The target is a LytTR family transcriptional regulator from Parabacteroides.

Target sequence: MEILILKENSFVCSHKGGLVTFSYEDLVSIECEKPLIRLRLNEMTISIKTTLCNIENHLDVFFVRVNRQVIVNMKYAIQIISNPKEDRIQLKNGLEYKISERKKRNVRLSFLQYV

Starting nanobody, numbered sequentially along the chain: QVQLVESGGGPVEAGGSLRLSCAASGRTLDEYITAWFRQAPGKEREFLSVLTGDGTPVSIADSVKGRFTMSRDPAKITVYLQMNGLKPEDTAVYYCAAVPDTKVIRASRPSDYDDWGQGTQVTVSS

Predicted structure:
């Protein structure tokens, strides 16, 4: 059994054969790793068998899709790095992700609103 | 897909207790997330409690915490809501709901649940 239930301020998910609860404050980014998604927390990563599409519609608006493979918690964003070849978003935990051309405008608007 | 029927509602005096039942047909509930909601007149449906397919309660609303308990029978076809210390503000239609446990859901969001009972009325008098 593999469970992901979203609550008001936390989520309950399957981890190492049991159920665990984590605060949304700890969720930094979500990455696609077919057939799994990878929930990146500050100190650990949890993998769950589902898709970015399945979880995206259930997340708060400050979780923003930056490319086909990644959703970012904008509250962890530090800056958008723009250069002629690509944009990237830099997070407080040191991670960086490419921003796809299709997502560029929405990511920039979300950054101005929540960072 | 599962068919659900609530029962056990009715009039009750303030401070009293009721146990609501939600009986499943066609399938057992061991592969479903199940929940109780209620709807008072003129209000939106309010989340109360949610239980996993293996029978573990994982959330309960603050408004009923300590008074209401969700459980399931050993045959896995009936979920219960034990309601103690009932107050007039608990007056509502009570619904059970289910969704396959393979779905990602928000516990408190009614639209994330696939199957609903018709509801049972609880009326708490002073």
């Amino acid at each position: 059994m593999e469970i992901l239930i979203l609550k008001e301020n936390s989520f309950v998910c399957s981890h190492k054969g049991g159920l665990v609860t984590f605060s949304y404050e700890d969720l930094v980014s979500i990455e696609c790793e077919k057939p799994l998604i990878r929930l990146r927390l500050n100190e650990m990563t949890i993998s769950i068998k589902t898709t970015l599409c399945n979880i995206e519609n259930h997340l708060d608006v400050f979780f923003v899709r930056v490319n086909r493979q990644v959703i970012v918690n904008m509250k962890y964003a530090i800056q958008i790095i723009s250069n002629p070849k690509e944009d990237r978003i830099q997070l407080k935990n040191g991670l960086e992700y490419k921003i796809s051309e299709r997502k560029k405008r929405n990511v920039r608007l979300s950054f101005l609103q929540y960072v | 897909q599962v068919q659900l029927v609530e029962s056990g509602g009715g009039p009750v005096e303030a401070g009293g207790s009721l146990r609501l039942s939600c009986a499943a047909s066609g399938r057992t509930l061991d592969e479903y997330i199940t929940a109780w909601f209620r709807q008072a007149p003129g209000k939106e449906r309010e989340f109360l409690s949610v239980l996993t397919g293996d029978g573990t309660p994982v959330s309960i609303a603050d408004s009923v915490k300590g008074r209401f308990t969700m459980s399931r029978d050993p045959a896995k076809i009936t979920v219960y809501l034990q309601m103690n210390g009932l107050k007039p503000e608990d007056t509502a239609v009570y619904y059970c709901a289910a969704v396959p446990d393979t779905k990602v859901i928000r516990a408190s969001r009614p639209s994330d649940y696939d199957d609903w009972g018709q509801g049972t009325q609880v009326t708490v008098s002073s």

All structures and binding effects described here are computed, not measured.

## Round 1: R106V + D112H

What happens when R106V + D112H replaces two charged residues in the binder's CDR3 loop?

Prediction: The effect is negative. In the starting design, Arg106 lies against target Leu6, hydrogen-bonds to the backbone of target Lys7 and His58, and forms a salt bridge with target Asp60. Binder Asp112 hydrogen-bonds to that same histidine. Valine cannot supply arginine's polar bonds, a plausible cost, but the variant has no reliable pose and either mutation could be responsible.

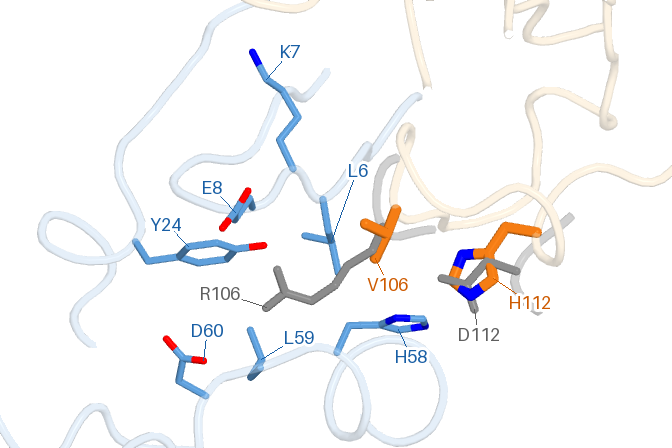
R106V + D112H near target Leu6, His58 and Asp60, with old side chains gray, new ones orange and target residues blue. The close-ups each come from a single predicted structure, whose polar contacts are dashed; a bond that most other predictions lack is treated as absent in the text.

## Round 2: T52R + R106H

How does the binder fare with T52R + R106H, which adds an arginine to CDR2 and removes one from CDR3?

Prediction: The pair has a negative effect. Binder Thr52 originally rests on target Ile3, a nonpolar neighbor that may suit a long, charged side chain poorly. Histidine at 106 is shorter than arginine and mostly uncharged, so it probably cannot keep the salt bridge to target Asp60. Neither new residue can be placed with confidence.

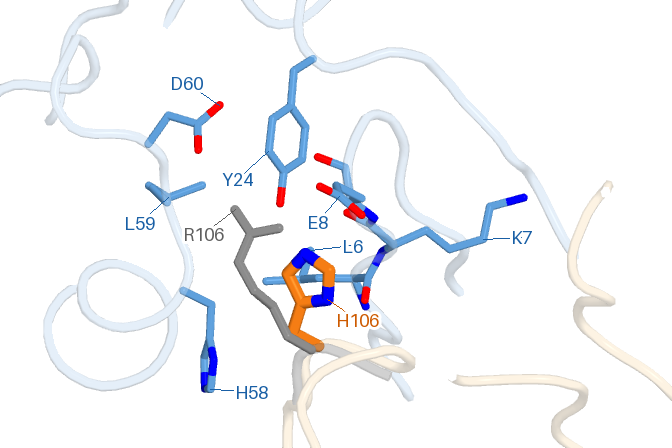
R106H beside target Lys7, His58 and Asp60.

## Round 3: S59F + R106Y

What do the aromatic rings of S59F + R106Y do in CDR2 and CDR3?

Prediction: Their effect is negative, and the starting design remains the running best. Phenylalanine adds bulk where the binder's small Ser59 meets target Lys7. Tyrosine at 106 can hydrogen-bond but offers target Asp60 no positive charge. Crowding and a lost charge pair are both possible, though the binding geometry is uncertain.

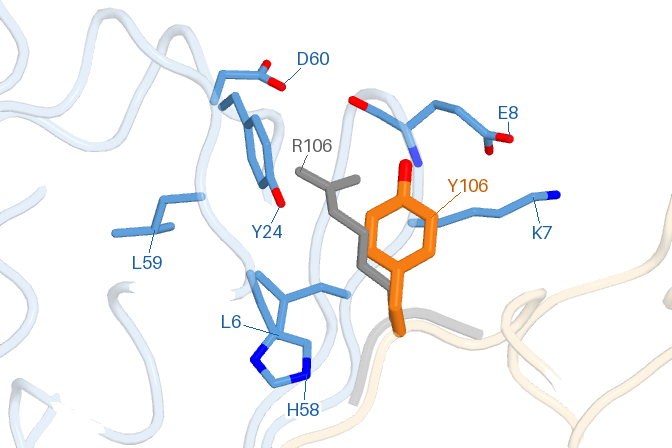
R106Y with target Leu6, Lys7 and Asp60.

## Round 4: T52I + D54Q

What follows from T52I + D54Q, both in CDR2?

Prediction: The effect is positive, and both mutations enter the running best. Where Thr52 met target Ile3, Ile52 now lies against target Leu19, and binder Asp101 picks up a contact with Ile3. Binder position 54 has no lasting contact before or after. The nonpolar pairing or the removal of a negative charge could help, but this round cannot separate them.

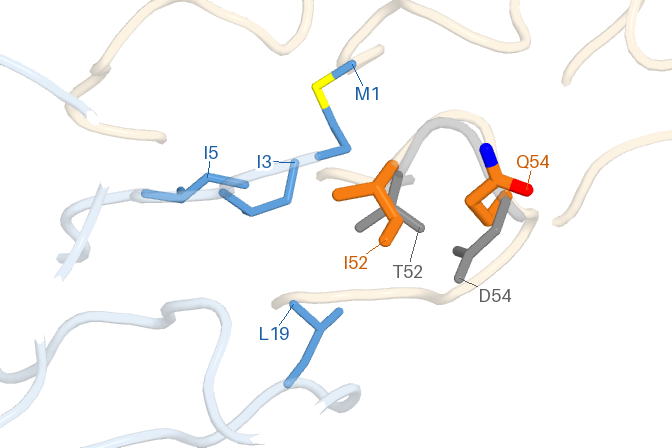
T52I + D54Q near target Ile3, Ile5 and Leu19.

## Round 5: I52T + D101V

How does I52T + D101V, a reversal in CDR2 paired with a new valine in CDR3, compare with the running best?

Prediction: It comes out negative. The mutations alter Ile52, which touches target Leu19, and Asp101, which sits against target Met1 and Ile3. Valine might seem suited to those nonpolar neighbors, yet no dependable pose emerges, and the contacts do not explain the decline.

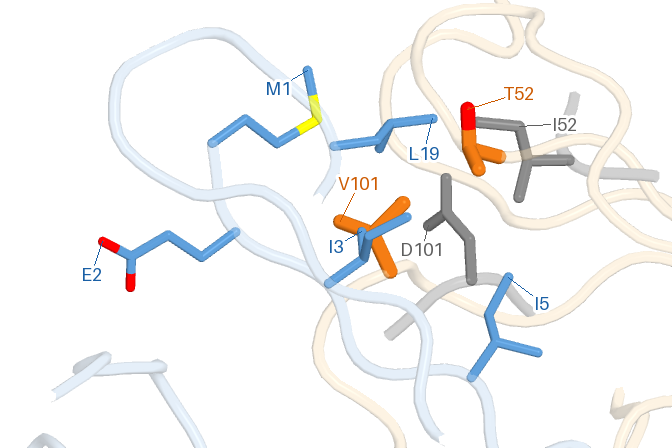
I52T + D101V with target Met1, Ile3 and Leu19.

## Round 6: T102I + R106G

What is the result of T102I + R106G within CDR3?

Prediction: A strongly negative effect follows. Binder Thr102 has no stable contact to lose, whereas glycine at 106 removes the whole side chain that reaches target Asp60 and the nearby backbone. Glycine may also loosen the loop. This makes R106G the likelier cause, although the complex is too uncertain to confirm it.

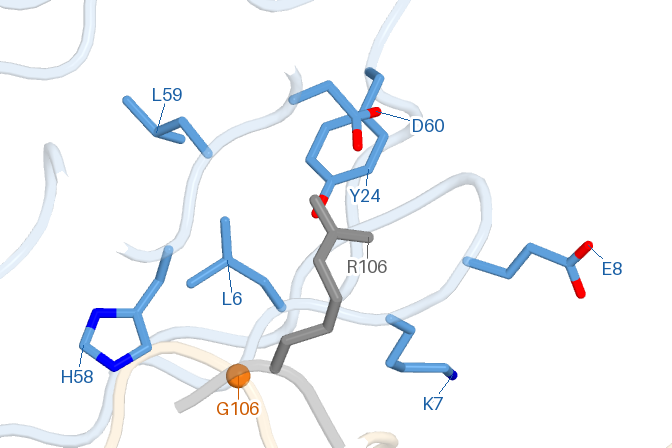
R106G overlaid on the earlier design's pose, near target Leu6, His58 and Asp60.

## Round 7: T102H + D112Y

How does CDR3 respond to the two rings introduced by T102H + D112Y?

Prediction: The effect is large and negative, with no trustworthy pose. In the running best, Thr102 makes no persistent contact and Asp112 only grazes target His58. Such sparse contacts do not account for the size of the loss. Larger side chains might disturb the loop's shape.

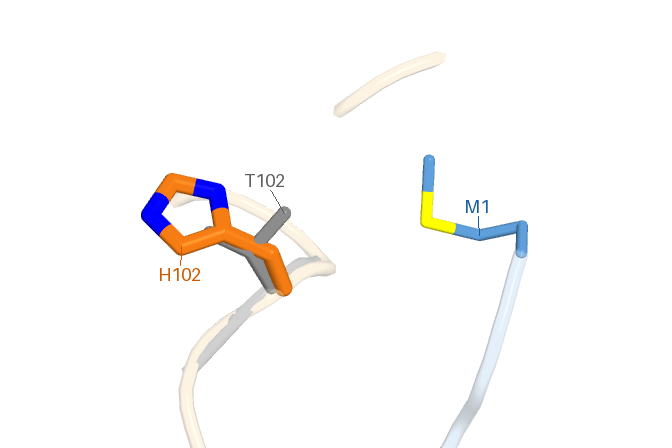
T102H superimposed on the earlier design's pose, with target Met1.

## Round 8: I52E + I105W

What comes of exchanging two isoleucines, in CDR2 and CDR3, through I52E + I105W?

Prediction: Together they have a strongly negative effect. Binder Ile105 rests on target Ile5 and shares a backbone hydrogen bond with target Leu6. A bulky tryptophan could force those backbones apart, while glutamate at 52 would put a charge by nonpolar target Leu19. Both ideas are inferences, since the new contacts are unresolved.

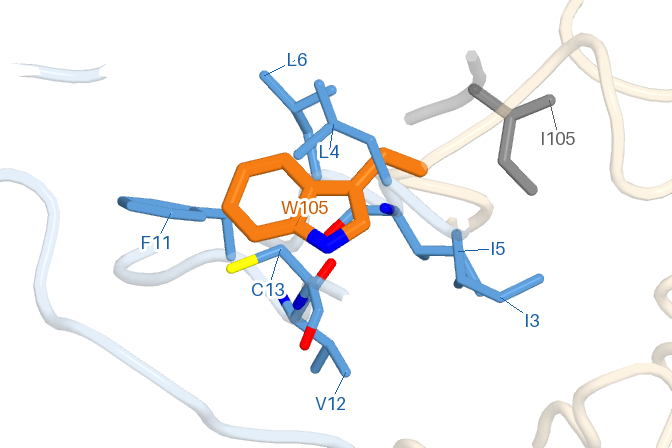
I105W placed on the earlier design's pose, among target Leu4, Ile5 and Leu6.

## Round 9: I52T + P110V

What does I52T + P110V do, restoring the CDR2 threonine while replacing a CDR3 proline?

Prediction: The effect is about neutral, so the running best stands. Thr52 only brushes target Ile5 and Leu19, and binder Asp101 loses target Ile3. Meanwhile binder Thr56 gains contact with target Leu19, and Arg106 gains a hydrogen bond to target Tyr24, perhaps offsetting the losses. Neither proline nor valine at 110 engages the target steadily.

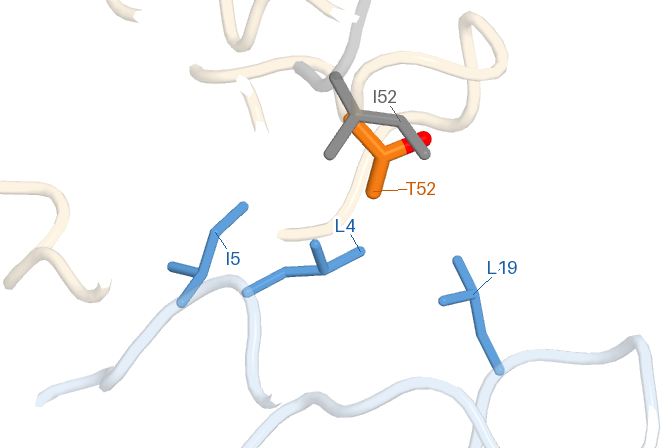
I52T beside target Leu4, Ile5 and Leu19.

## Round 10: I52T + G53S

And if the same reversal comes with a change next door, as I52T + G53S?

Prediction: Again the effect is roughly neutral, and neither mutation is kept. Binder position 52 trades target Leu19 for Ile3, which Ser53 also touches lightly where glycine had no steady contact. Binder Arg106 stops packing against target Leu6. Two neutral results with Thr52 suggest that isoleucine is not essential there, and that D101V may have caused the decline in round 5.

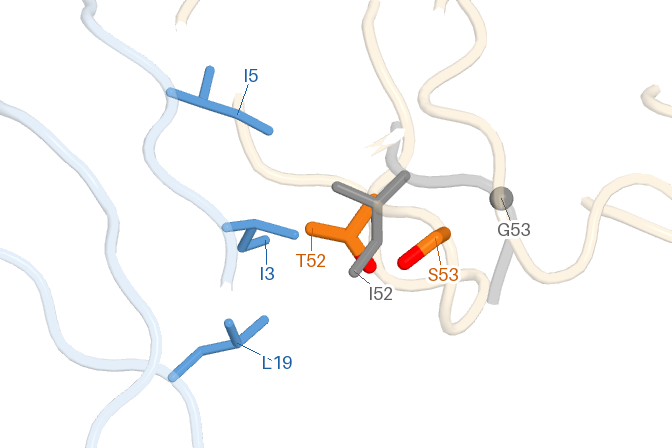
I52T + G53S near target Ile3, Ile5 and Leu19.

## Round 11: I105L + R106K

What is the effect of I105L + R106K, two chemically conservative CDR3 mutations?

Prediction: It is negative, and the binder's placement becomes doubtful. Leucine branches differently from Ile105 and may fit target Ile5 less well. Lysine keeps a positive charge for target Asp60 but lacks the forked guanidinium group that lets arginine bond to several partners at once. Hydrophobicity and charge alone seem insufficient for this pair.

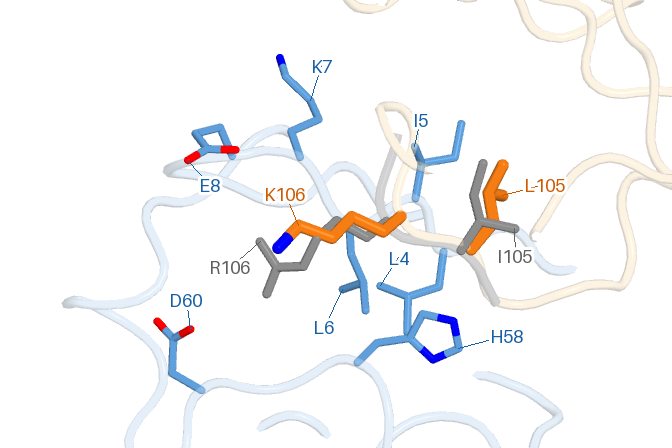
I105L + R106K with target Ile5, Leu6, His58 and Asp60.

## Round 12: I105E + R106A

How do the same two positions take I105E + R106A?

Prediction: Here the effect is strongly negative. Glutamate brings a charge to the binder's nonpolar contact with target Ile5, and alanine can replace neither Arg106's side-chain hydrogen bonds nor its salt bridge to target Asp60. The variant cannot be positioned reliably, but it probably weakens two adjacent anchors at once.

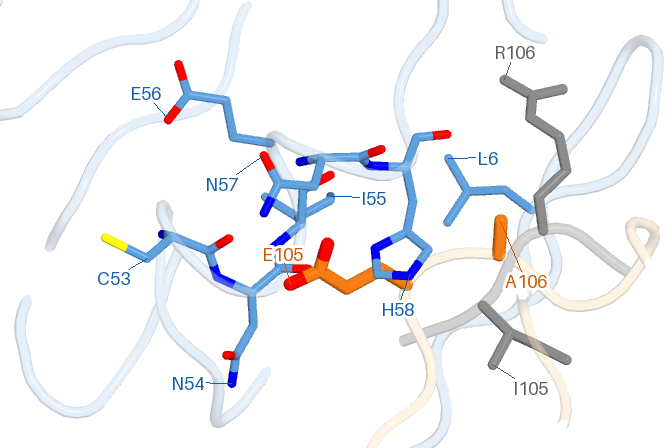
I105E + R106A overlaid on the earlier design's pose, near target Leu6, Asn54 and His58.

## Round 13: T102G + A107V

What happens when T102G + A107V shrinks one CDR3 residue and enlarges another?

Prediction: The pair has a positive effect and joins the running best. Val107 keeps alanine's backbone hydrogen bond with target Leu6 and adds packing against target Lys7, whose hydrocarbon stem can suit a small nonpolar group. Gly102 lightly touches target Glu2, where threonine had no lasting contact. Binder Arg106 gains a hydrogen bond to target Tyr24, while binder Val104 loses target Thr50. The added packing may help, but so may glycine's flexibility.

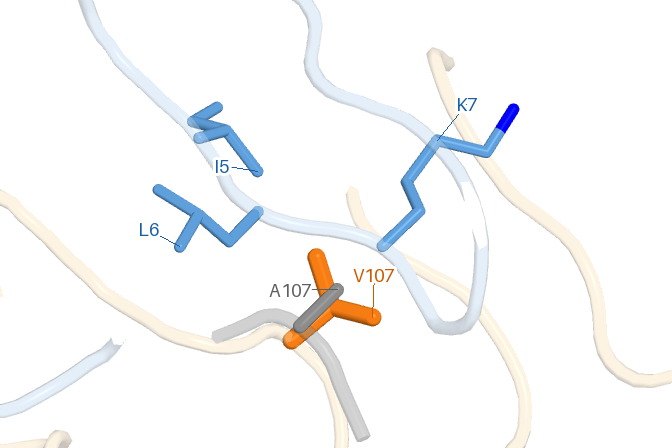
A107V beside target Ile5, Leu6 and Lys7.

## Round 14: V58T + V107I

How much does it matter when V58T + V107I replaces a valine in each of CDR2 and CDR3?

Prediction: The effect is strongly negative. Both valines make hydrogen bonds through their backbones, Val58 to target Lys7 and Val107 to target Leu6, and Val107 also leans on that lysine. The replacements could in principle keep these bonds, but no convincing pose results. Extra bulk at 107 or new polarity at 58 may upset a close fit.

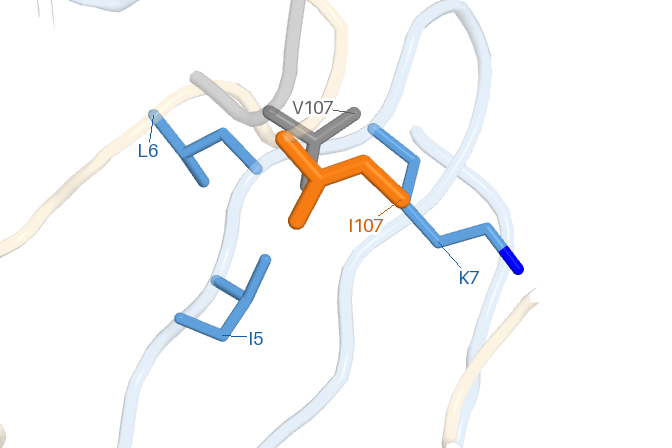
V107I with target Ile5, Leu6 and Lys7.

## Round 15: E31R + V104L

What does E31R + V104L bring, with a charge reversal in CDR1 and a longer side chain in CDR3?

Prediction: It brings a large negative effect. Binder Val104 nestles among target Leu4, Asn54 and His58, and its backbone hydrogen-bonds to that histidine. Leucine may be too long for the space, though its position is uncertain. Binder Glu31 has no regular contact, but the charge reversal could still contribute.

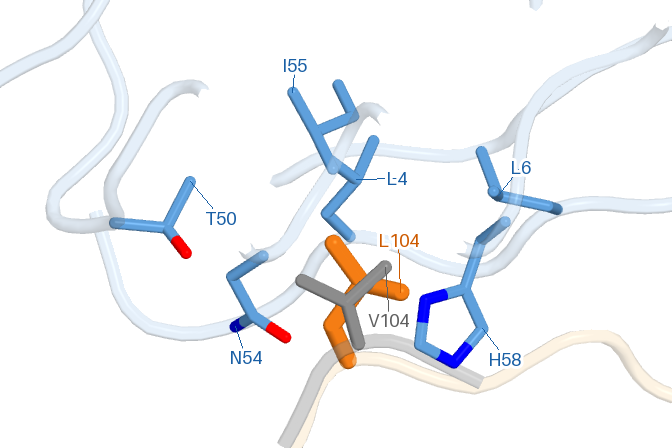
V104L among target Leu4, Thr50, Asn54 and His58.

## Round 16: P57V + R109W

How does the binder respond to P57V + R109W, in CDR2 and CDR3 respectively?

Prediction: The effect is positive, and both mutations are kept. Arg109 only skims target Asn57 and His58, whereas Trp109 packs against that histidine, plausibly because its broad ring offers more surface. Binder position 57 has no steady contact either way, although replacing proline could reshape CDR2. Binder Thr56 gains target Leu19 and Val104 regains target Thr50, while Arg106 gives up packing on target His58. Neither mutation can take sole credit.

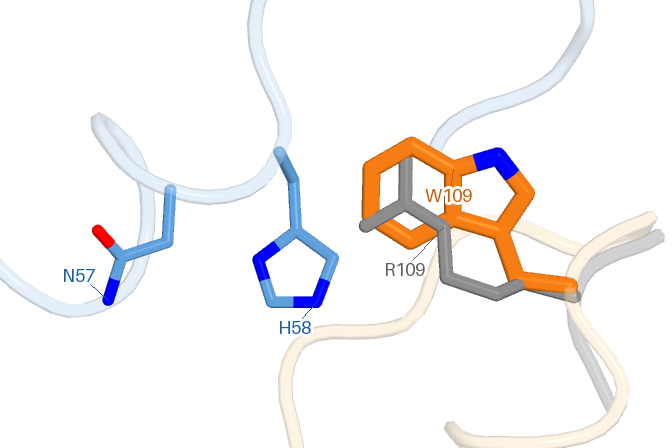
R109W beside target Asn57 and His58.

## What the predictions favor

The overall best design comes from round 16 and carries T52I + D54Q + P57V + T102G + A107V + R109W. Its predicted effect relative to the start is strongly positive, with moderate confidence in the modelled interface.

Final sequence: QVQLVESGGGPVEAGGSLRLSCAASGRTLDEYITAWFRQAPGKEREFLSVLIGQGTVVSIADSVKGRFTMSRDPAKITVYLQMNGLKPEDTAVYYCAAVPDGKVIRVSWPSDYDDWGQGTQVTVSS

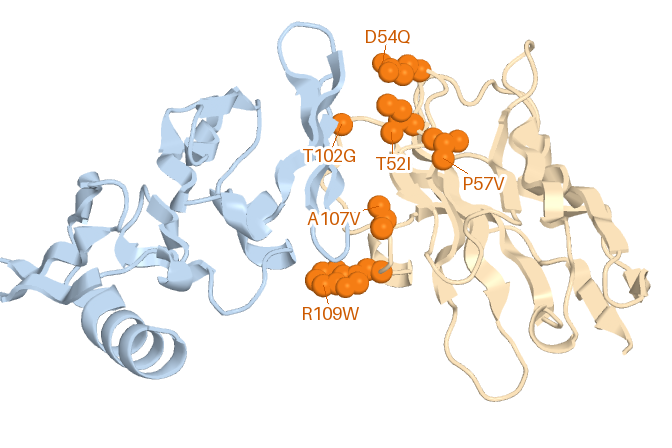
The whole final complex, with the target pale blue, the binder pale orange and side chains that differ from the start as orange spheres.

The predictions favor a CDR3 that pairs its backbone with target Leu6 and presents compact nonpolar side chains: Val104 by target Leu4 and His58, Ile105 on target Ile5, and Val107 on target Lys7. Among them, Arg106 bonds to the target's backbone and Asp60, and every variant replacing it fares worse. Binder Trp109 and Asp112 offer target His58 an aromatic face and a hydrogen bond.

Around this core, binder Ile33 meets target Ile5, Ile52 and Thr56 cover target Leu19, Val58 and Ser59 hold target Lys7, and Asp101 touches target Met1. Binder position 52 appears to accept isoleucine or threonine.

The predictions argue against losing Arg106 or Asp112, placing charge at binder positions 52 or 105, or enlarging Val104, Ile105 or Val107. Because every mutation comes with a partner, these preferences are inferred from pairs.